Client: I have a starting nanobody against a DUF1795 domain-containing protein from Pseudonocardiaceae.

Target: MVATLPVPIEFSLPAGWLSAPPDEVGAGGSAFVALHPPASAGFTANITIAGEIRESYIPLAHVADEAVETLRRTDPDVRLGKRKESGSPENPGLTQSVRLSTVLDGRRLDVVQLQVFLGMWDKRDPRRRAVLHVVLSALPEQFDQVAEDFQKFVSTIRPEEGEHTR

Nanobody: EVQLVESGGGVVQPGGSLRLSCAASGFILSTNINYWYRQAAGIERELIASISSRGNTNYVDSVKGRFTISRDNSENTMYLQMNSLRAEDTGLYYCASFQFPNLALGIAKMYWGQGTLVTVSS

Predicted starting complex, target first:
Amino acid sequence: MVATLPVPIEFSLPAGWLSAPPDEVGAGGSAFVALHPPASAGFTANITIAGEIRESYIPLAHVADEAVETLRRTDPDVRLGKRKESGSPENPGLTQSVRLSTVLDGRRLDVVQLQVFLGMWDKRDPRRRAVLHVVLSALPEQFDQVAEDFQKFVSTIRPEEGEHTR
Amino acid sequence: EVQLVESGGGVVQPGGSLRLSCAASGFILSTNINYWYRQAAGIERELIASISSRGNTNYVDSVKGRFTISRDNSENTMYLQMNSLRAEDTGLYYCASFQFPNLALGIAKMYWGQGTLVTVSS
Repeated sequence: MVATLPVPIEFSLPAGWLSAPPDEVGAGGSAFVALHPPASAGFTANITIAGEIRESYIPLAHVADEAVETLRRTDPDVRLGKRKESGSPENPGLTQSVRLSTVLDGRRLDVVQLQVFLGMWDKRDPRRRAVLHVVLSALPEQFDQVAEDFQKFVSTIRPEEGEHTR
Repeated sequence: EVQLVESGGGVVQPGGSLRLSCAASGFILSTNINYWYRQAAGIERELIASISSRGNTNYVDSVKGRFTISRDNSENTMYLQMNSLRAEDTGLYYCASFQFPNLALGIAKMYWGQGTLVTVSS
């Protein structure tokens, strides 16, 4: 079963990216997955989107810290890079970079994540807000190919017009 | 070791048929989304068909109605049945498979076969 976002969103996927059904590729904890397939076998750069509801008083920095702690339980070599906050109190944003190390097919790989947290406040329930967690995962040598695409993708994400429902 | 091995390519006349096979070892095809791509000379590799873990299929317009992707889970093999072949179907045909070995770390991997050549000529 594919995870459901707490608010309906719309976005534009850049050219060269393929969407994939999350529960059919082992990503059932995500609501959306996009892939940038390599020309040869190897690590596939990917974008995932997940979301949750949080109390509005919880800062995005706290949510971002939790994300890093979760990664550290799996990979203690996780390194947090730069973190930047943006947006408004009603619709805050936070971007951070994370480096991690893993083994894939017997080879050690360095993976870089660009993690974006977007808060989407609903005036009808100001005590709670949706937090989207948008993540690009790629190898350092892939970043020249995909980083601009990711920035464009994130810039297109917006709530759908109208009331969200369960 | 993870491997995908294509077979069944060959020379066929226009209007003819071929059945390509893709045998997987080292993983179970039905837990992944699987693809057929093709590459004509001088052109980038293009996706032509997919089959999901649940068996849902998709095709690009240029092969719809002529090609059928299928999977035999007991043989861990997928197939591409190609009918009504045309000269423009000539190319190297690849199978591919995608999975997330570790979603939490964002670890995703695409596996490719070596390709099997299909030539459509009289």

How does it sit?

Consultant: With the nanobody numbered sequentially, CDR1 touches target V25 and CDR2 meets the acidic target pair D23 and E24. CDR3 covers hydrophobic patches and hydrogen-bonds through its backbone to target T44, N46 and Q113. All structures and binding effects here are computed, not measured.

Client: In CDR3, F98 contacts target V25, L35 and T44, A108 pairs backbones with target T44, and K109 salt-bridges target D105. Tell me if F98Q+A108H+K109Q compromises binding.

Consultant: Yes, predicted binding is compromised, and no reliable pose emerges. Removing both an aromatic ring and a charge may explain it.

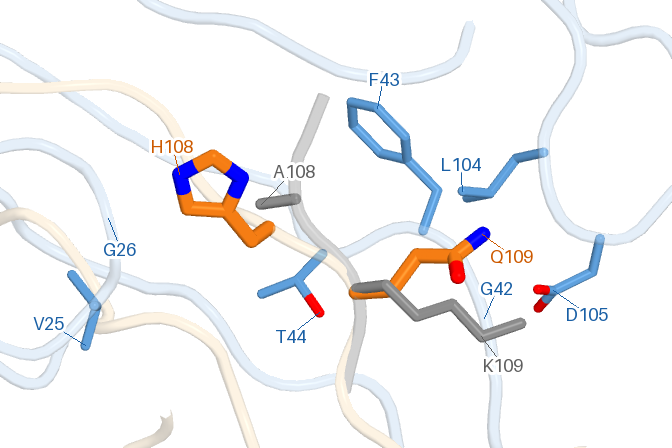
A108H and K109Q laid onto the earlier pose near target T44 and D105, with old side chains gray, new ones orange and target residues blue. Throughout, dashed lines are the polar contacts of just the one model drawn; the text follows the consensus of the predictions, so the two can differ.

Client: S52 hydrogen-bonds to target E24, A104 grazes target L71, and L105 rests on target T74 and L100. Suppose S52K+A104Q+L105Y were introduced. What would happen?

Consultant: Binding is predicted to weaken. The variant's placement is uncertain, so its contacts offer no explanation.

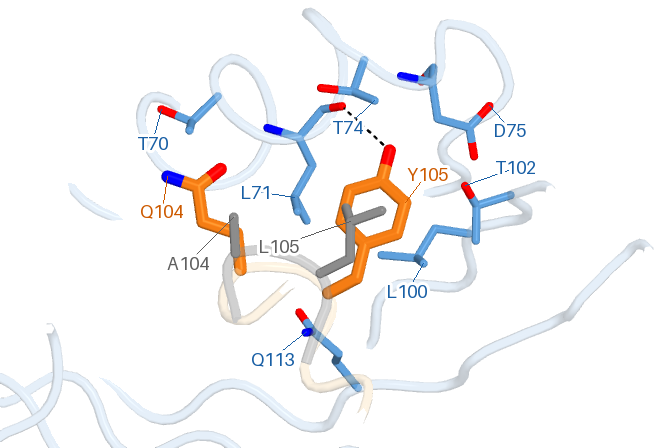
L105Y and A104Q near target L71, T74 and L100.

Client: N32 in CDR1 only brushes target E24. Describe how the N32G variant binds.

Consultant: Far more tightly in the model, so it becomes the working design. Glycine itself touches little, but binder S53 and N56 gain hydrogen bonds to target E24. Dropping the side chain may let CDR2 settle closer.

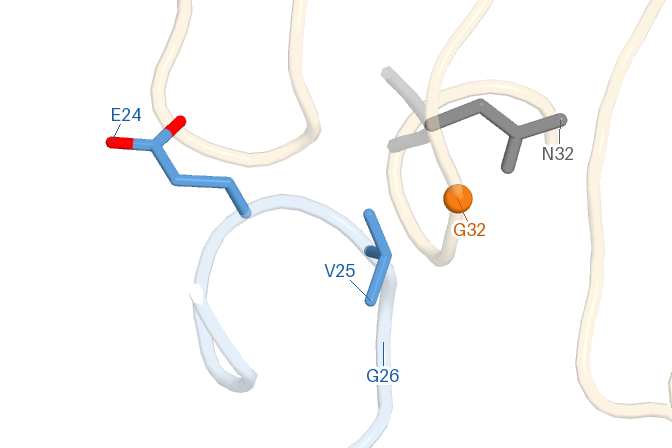
N32G beside target E24, V25 and G26.

Client: S52 and N56 both hydrogen-bond to target E24, while L103 touches target A27. Would S52D+N56S+L103V outcompete the working design?

Consultant: No, it is predicted to lose badly. V103 keeps its contact, but S56 has no steady partner and D52 puts negative charge beside target E24. Repulsion and lost hydrogen bonds are plausible causes.

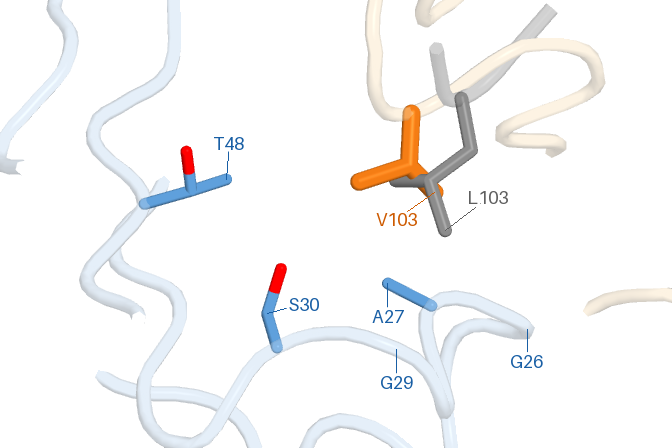
L103V near target G26 and A27.

Client: F100 in CDR3 lies against target A27, V33 and N46. Tell me if F100M compromises binding.

Consultant: Yes, severely, by prediction. Methionine only skims those residues, suggesting that a flexible chain cannot replace a broad ring here.

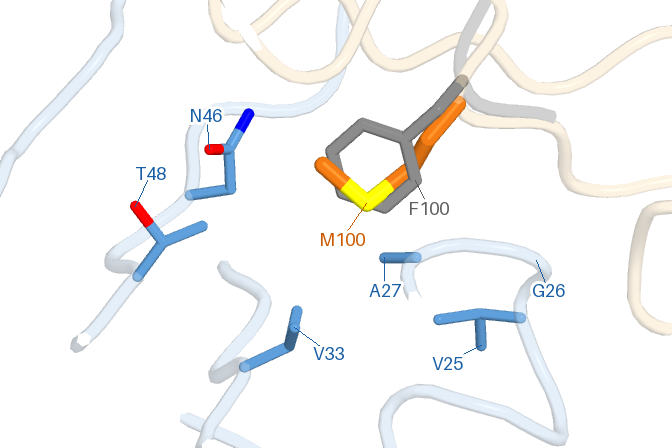
F100M near target A27, V33 and N46.

Client: I107 in CDR3 nestles against target F43 and L109. What would happen with I107V?

Consultant: Little change is predicted, so I107 stays. Valine keeps target F43 and touches target L104, so a smaller branched hydrophobe apparently suffices.

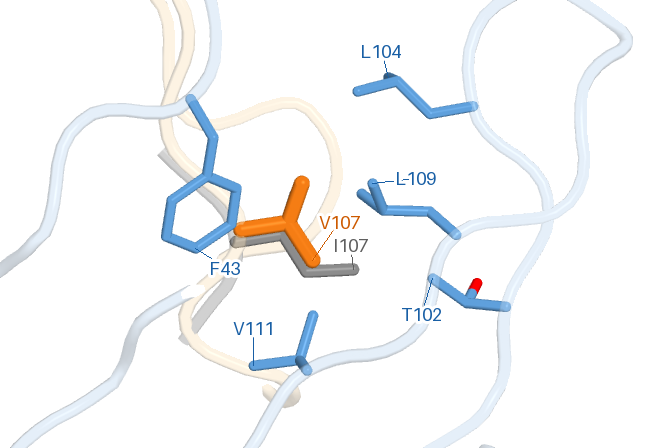
I107V among target F43, L104 and L109.

Client: At that same hydrophobic patch, describe how I107W compares with the working design.

Consultant: It is expected to bind far more weakly, with no dependable pose. Tryptophan is probably too bulky for a space that accepts isoleucine or valine.

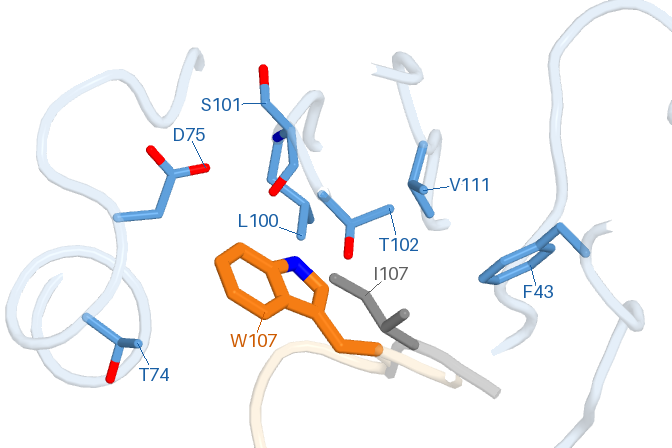
I107W near target F43, T102 and V111.

Client: F98 sits on target V25, L35 and T44. Would F98Y outcompete the working design?

Consultant: No, the prediction has it losing. Tyrosine keeps target L35 and T44 but trades target V25 for L18 and P37. Accommodating a hydroxyl in this largely nonpolar patch may shift the ring.

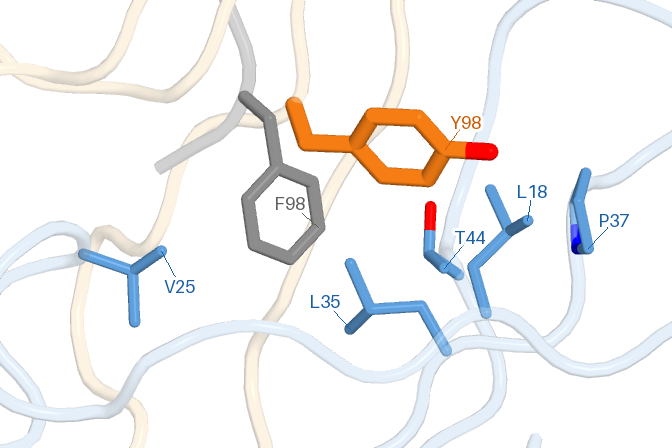
F98Y among target L18, V25, L35 and P37.

Client: K109 touches target G42 and salt-bridges target D105. Does K109R compromise binding?

Consultant: No, predicted binding is intact, though no better, so lysine stays. Arginine preserves both contacts and adds target L104; the two positive side chains seem interchangeable.

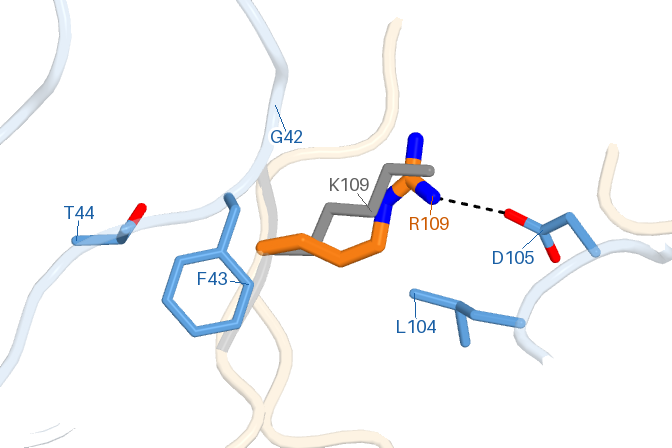
K109R near target G42, L104 and D105.

Client: P101 in CDR3 leans on target L104. Suppose P101I were introduced.

Consultant: Modelled binding weakens. Isoleucine hardly reaches target L104, and binder L105 loses target T102. Proline's rigid ring may help shape the loop.

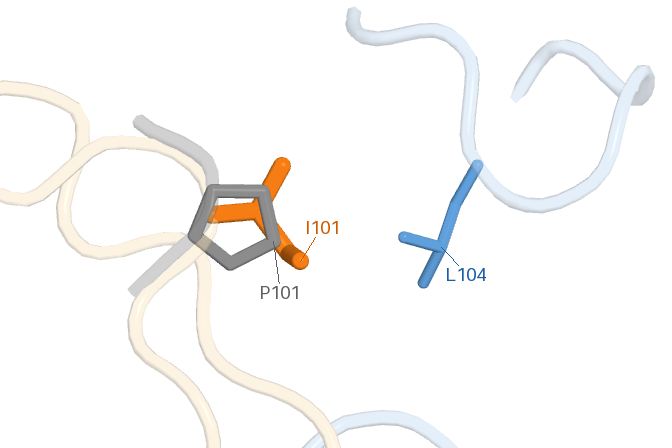
P101I beside target L104.

Client: N56 bonds to target E24, F98 covers target V25 and L35, and the G106 backbone bonds to target N46. Describe how N56R+F98I+G106S binds.

Consultant: Far more weakly than the working design, the prediction says. Without a trustworthy pose, the contacts cannot tell us why.

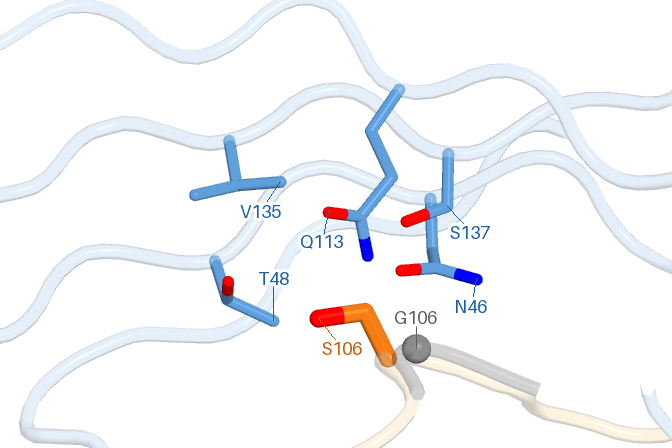
G106S near target N46, T48 and Q113.

Client: M110 in CDR3 pairs backbones with target G42. Would M110E outcompete the working design?

Consultant: No, it is expected to lose heavily. Glutamate hydrogen-bonds to target T44 and the target A39 backbone, but the original pairing disappears. The new bonds may not repay that loss, or the cost of placing a charge against target P37 and P38.

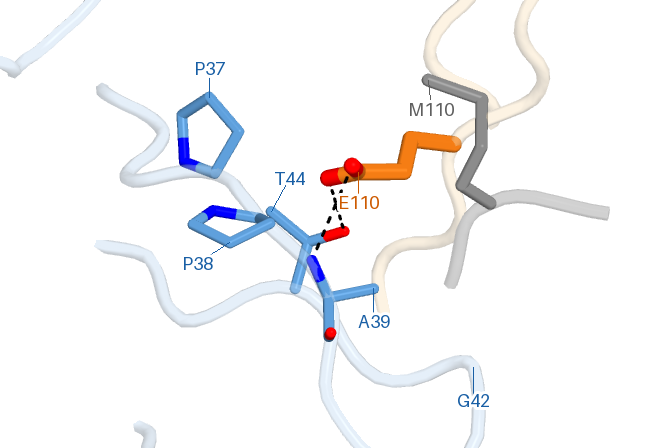
M110E near target P37, A39, G42 and T44.

Client: Returning to G106 and its backbone bond to target N46, tell me if G106S alone compromises binding.

Consultant: Yes, computed binding is weaker. The bond survives, but binder F100 loses contact with target N46. Even a small side chain may disturb neighboring packing.

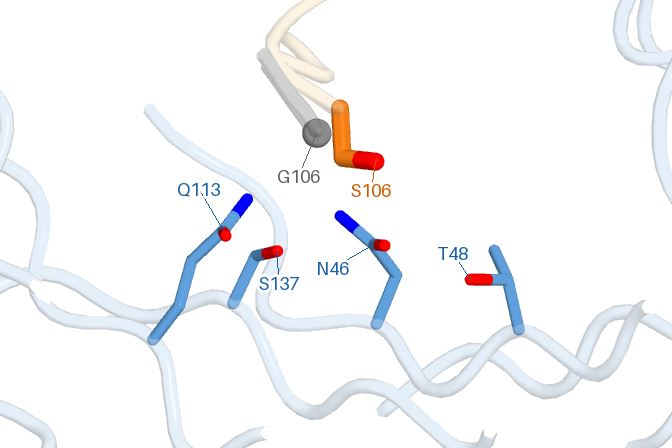
G106S near target N46, Q113 and S137.

Client: I33 touches target V25, R54 salt-bridges target D23, and I107 meets target F43. What would I33M+R54N+I107W do?

Consultant: Binding is predicted to weaken greatly, and the pose is unresolved. I107W alone is similarly unfavorable, so this says little about the other mutations.

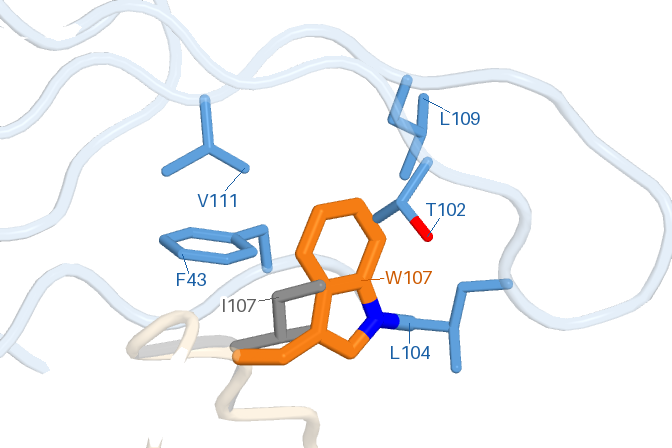
I107W near target F43, L104 and L109.

Client: G32 lightly brushes target E24, V25 and G26. Describe how G32V compares.

Consultant: It binds more weakly than the working design in the model. Valine presses on target E24 and new backbone bonds form, but binder S52 loses its hydrogen bond to that glutamate. As with asparagine, a side chain here seems to hinder CDR2's fit.

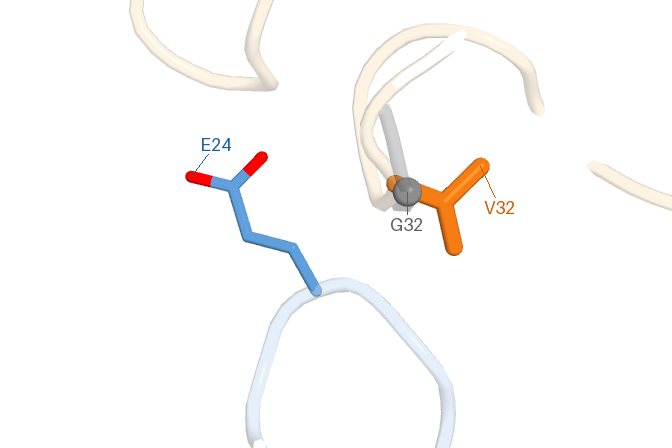
G32V beside target E24, with the old binder laid onto the new pose.

Client: R54 salt-bridges target D23, F100 contacts target A27, V33 and N46, and K109 salt-bridges target D105. Would R54K+F100W+K109H outcompete the working design?

Consultant: Yes, it is predicted to, and it becomes the working design. K54 keeps its salt bridge, while H109 loses its own but still touches target G42. W100 retains the ring's contacts, adds target G26 and hydrogen-bonds to the target V25 backbone. Tryptophan's larger ring and NH donor could explain the gain, but no variant isolates it.

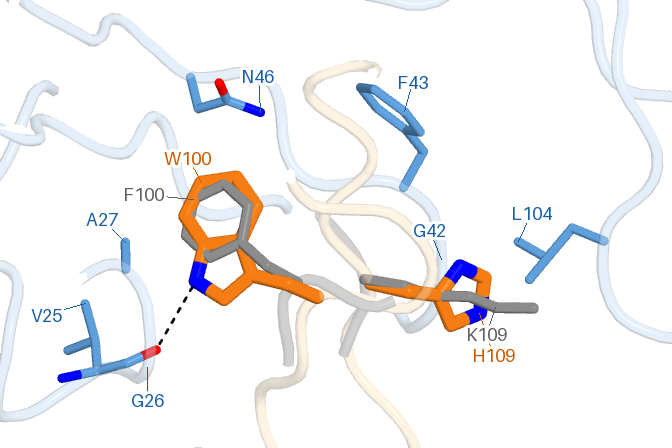
F100W and K109H near target V25, G26, G42 and N46.

Client: I33 rests on target V25, K54 pairs with target D23, and M110 bonds to the target G42 backbone. Tell me if I33H+K54H+M110T compromises binding.

Consultant: Yes, predicted binding falls sharply, with no credible pose. Mostly neutral histidine would replace lysine's charge poorly, but any of these mutations could contribute.

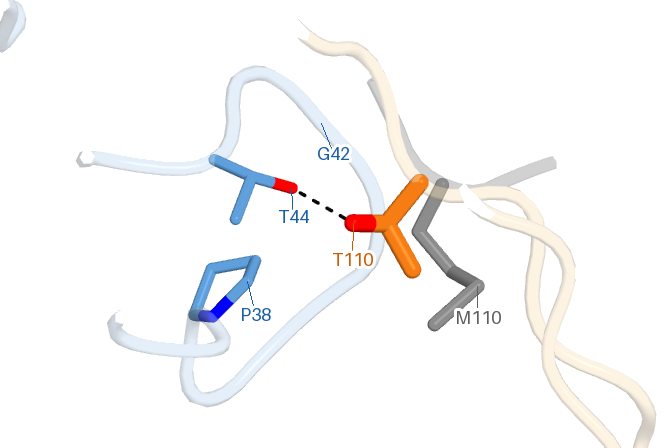
M110T near target P38, G42 and T44.

Client: T31 grazes target V25 and G26, P101 touches target L104, and M110 pairs with target G42. Suppose T31Y+P101L+M110L were introduced.

Consultant: Much weaker binding is expected. Y31 still only grazes and L110 keeps the backbone bond, but L101 scarcely reaches target L104, and binder W100 loses target V33. This echoes P101I, although the mutations' effects cannot be separated.

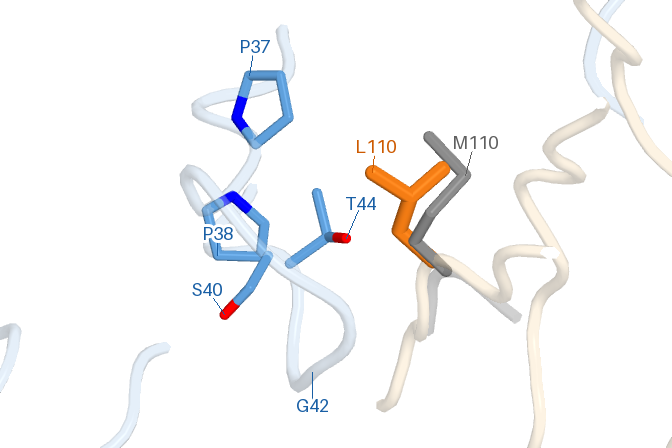
M110L near target P37, G42 and T44.

Client: Which design comes out best overall?

Consultant: The one carrying N32G+R54K+F100W+K109H. Its predicted binding is far better than the start's, with moderate confidence in the interface.

Final design: EVQLVESGGGVVQPGGSLRLSCAASGFILSTGINYWYRQAAGIERELIASISSKGNTNYVDSVKGRFTISRDNSENTMYLQMNSLRAEDTGLYYCASFQWPNLALGIAHMYWGQGTLVTVSS

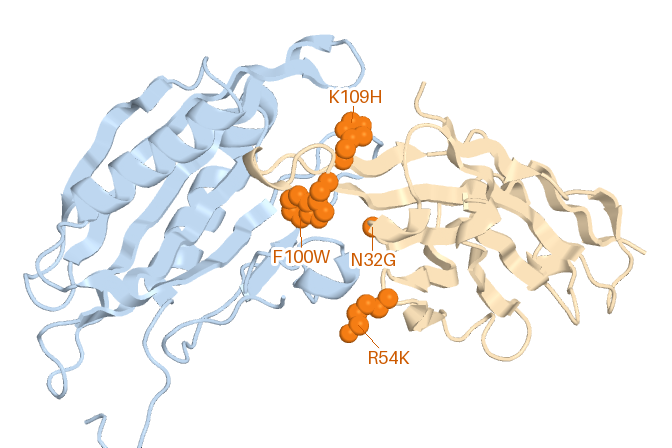
The final complex, with the target pale blue, the binder pale orange and side chains that differ from the start as orange spheres.

Client: What does this target want from a binder?

Consultant: Around target D23 and E24, the predictions favor glycine at binder position 32, hydrogen bonding from S52, S53 and N56, and a positive residue at 54, with I33 against target V25.

In CDR3, they favor phenylalanine at 98, a broad aromatic at 100, proline at 101 and isoleucine or valine at 107, alongside hydrophobic L105. Binder G106, A108 and M110 supply backbone bonds to target N46, T44 and G42, while the salt bridge from 109 appears dispensable.

They disfavor acid at binder position 110 and probably 52, a hydroxyl on the ring at 98, great bulk at 107, and the side chains tried at 32 and 106.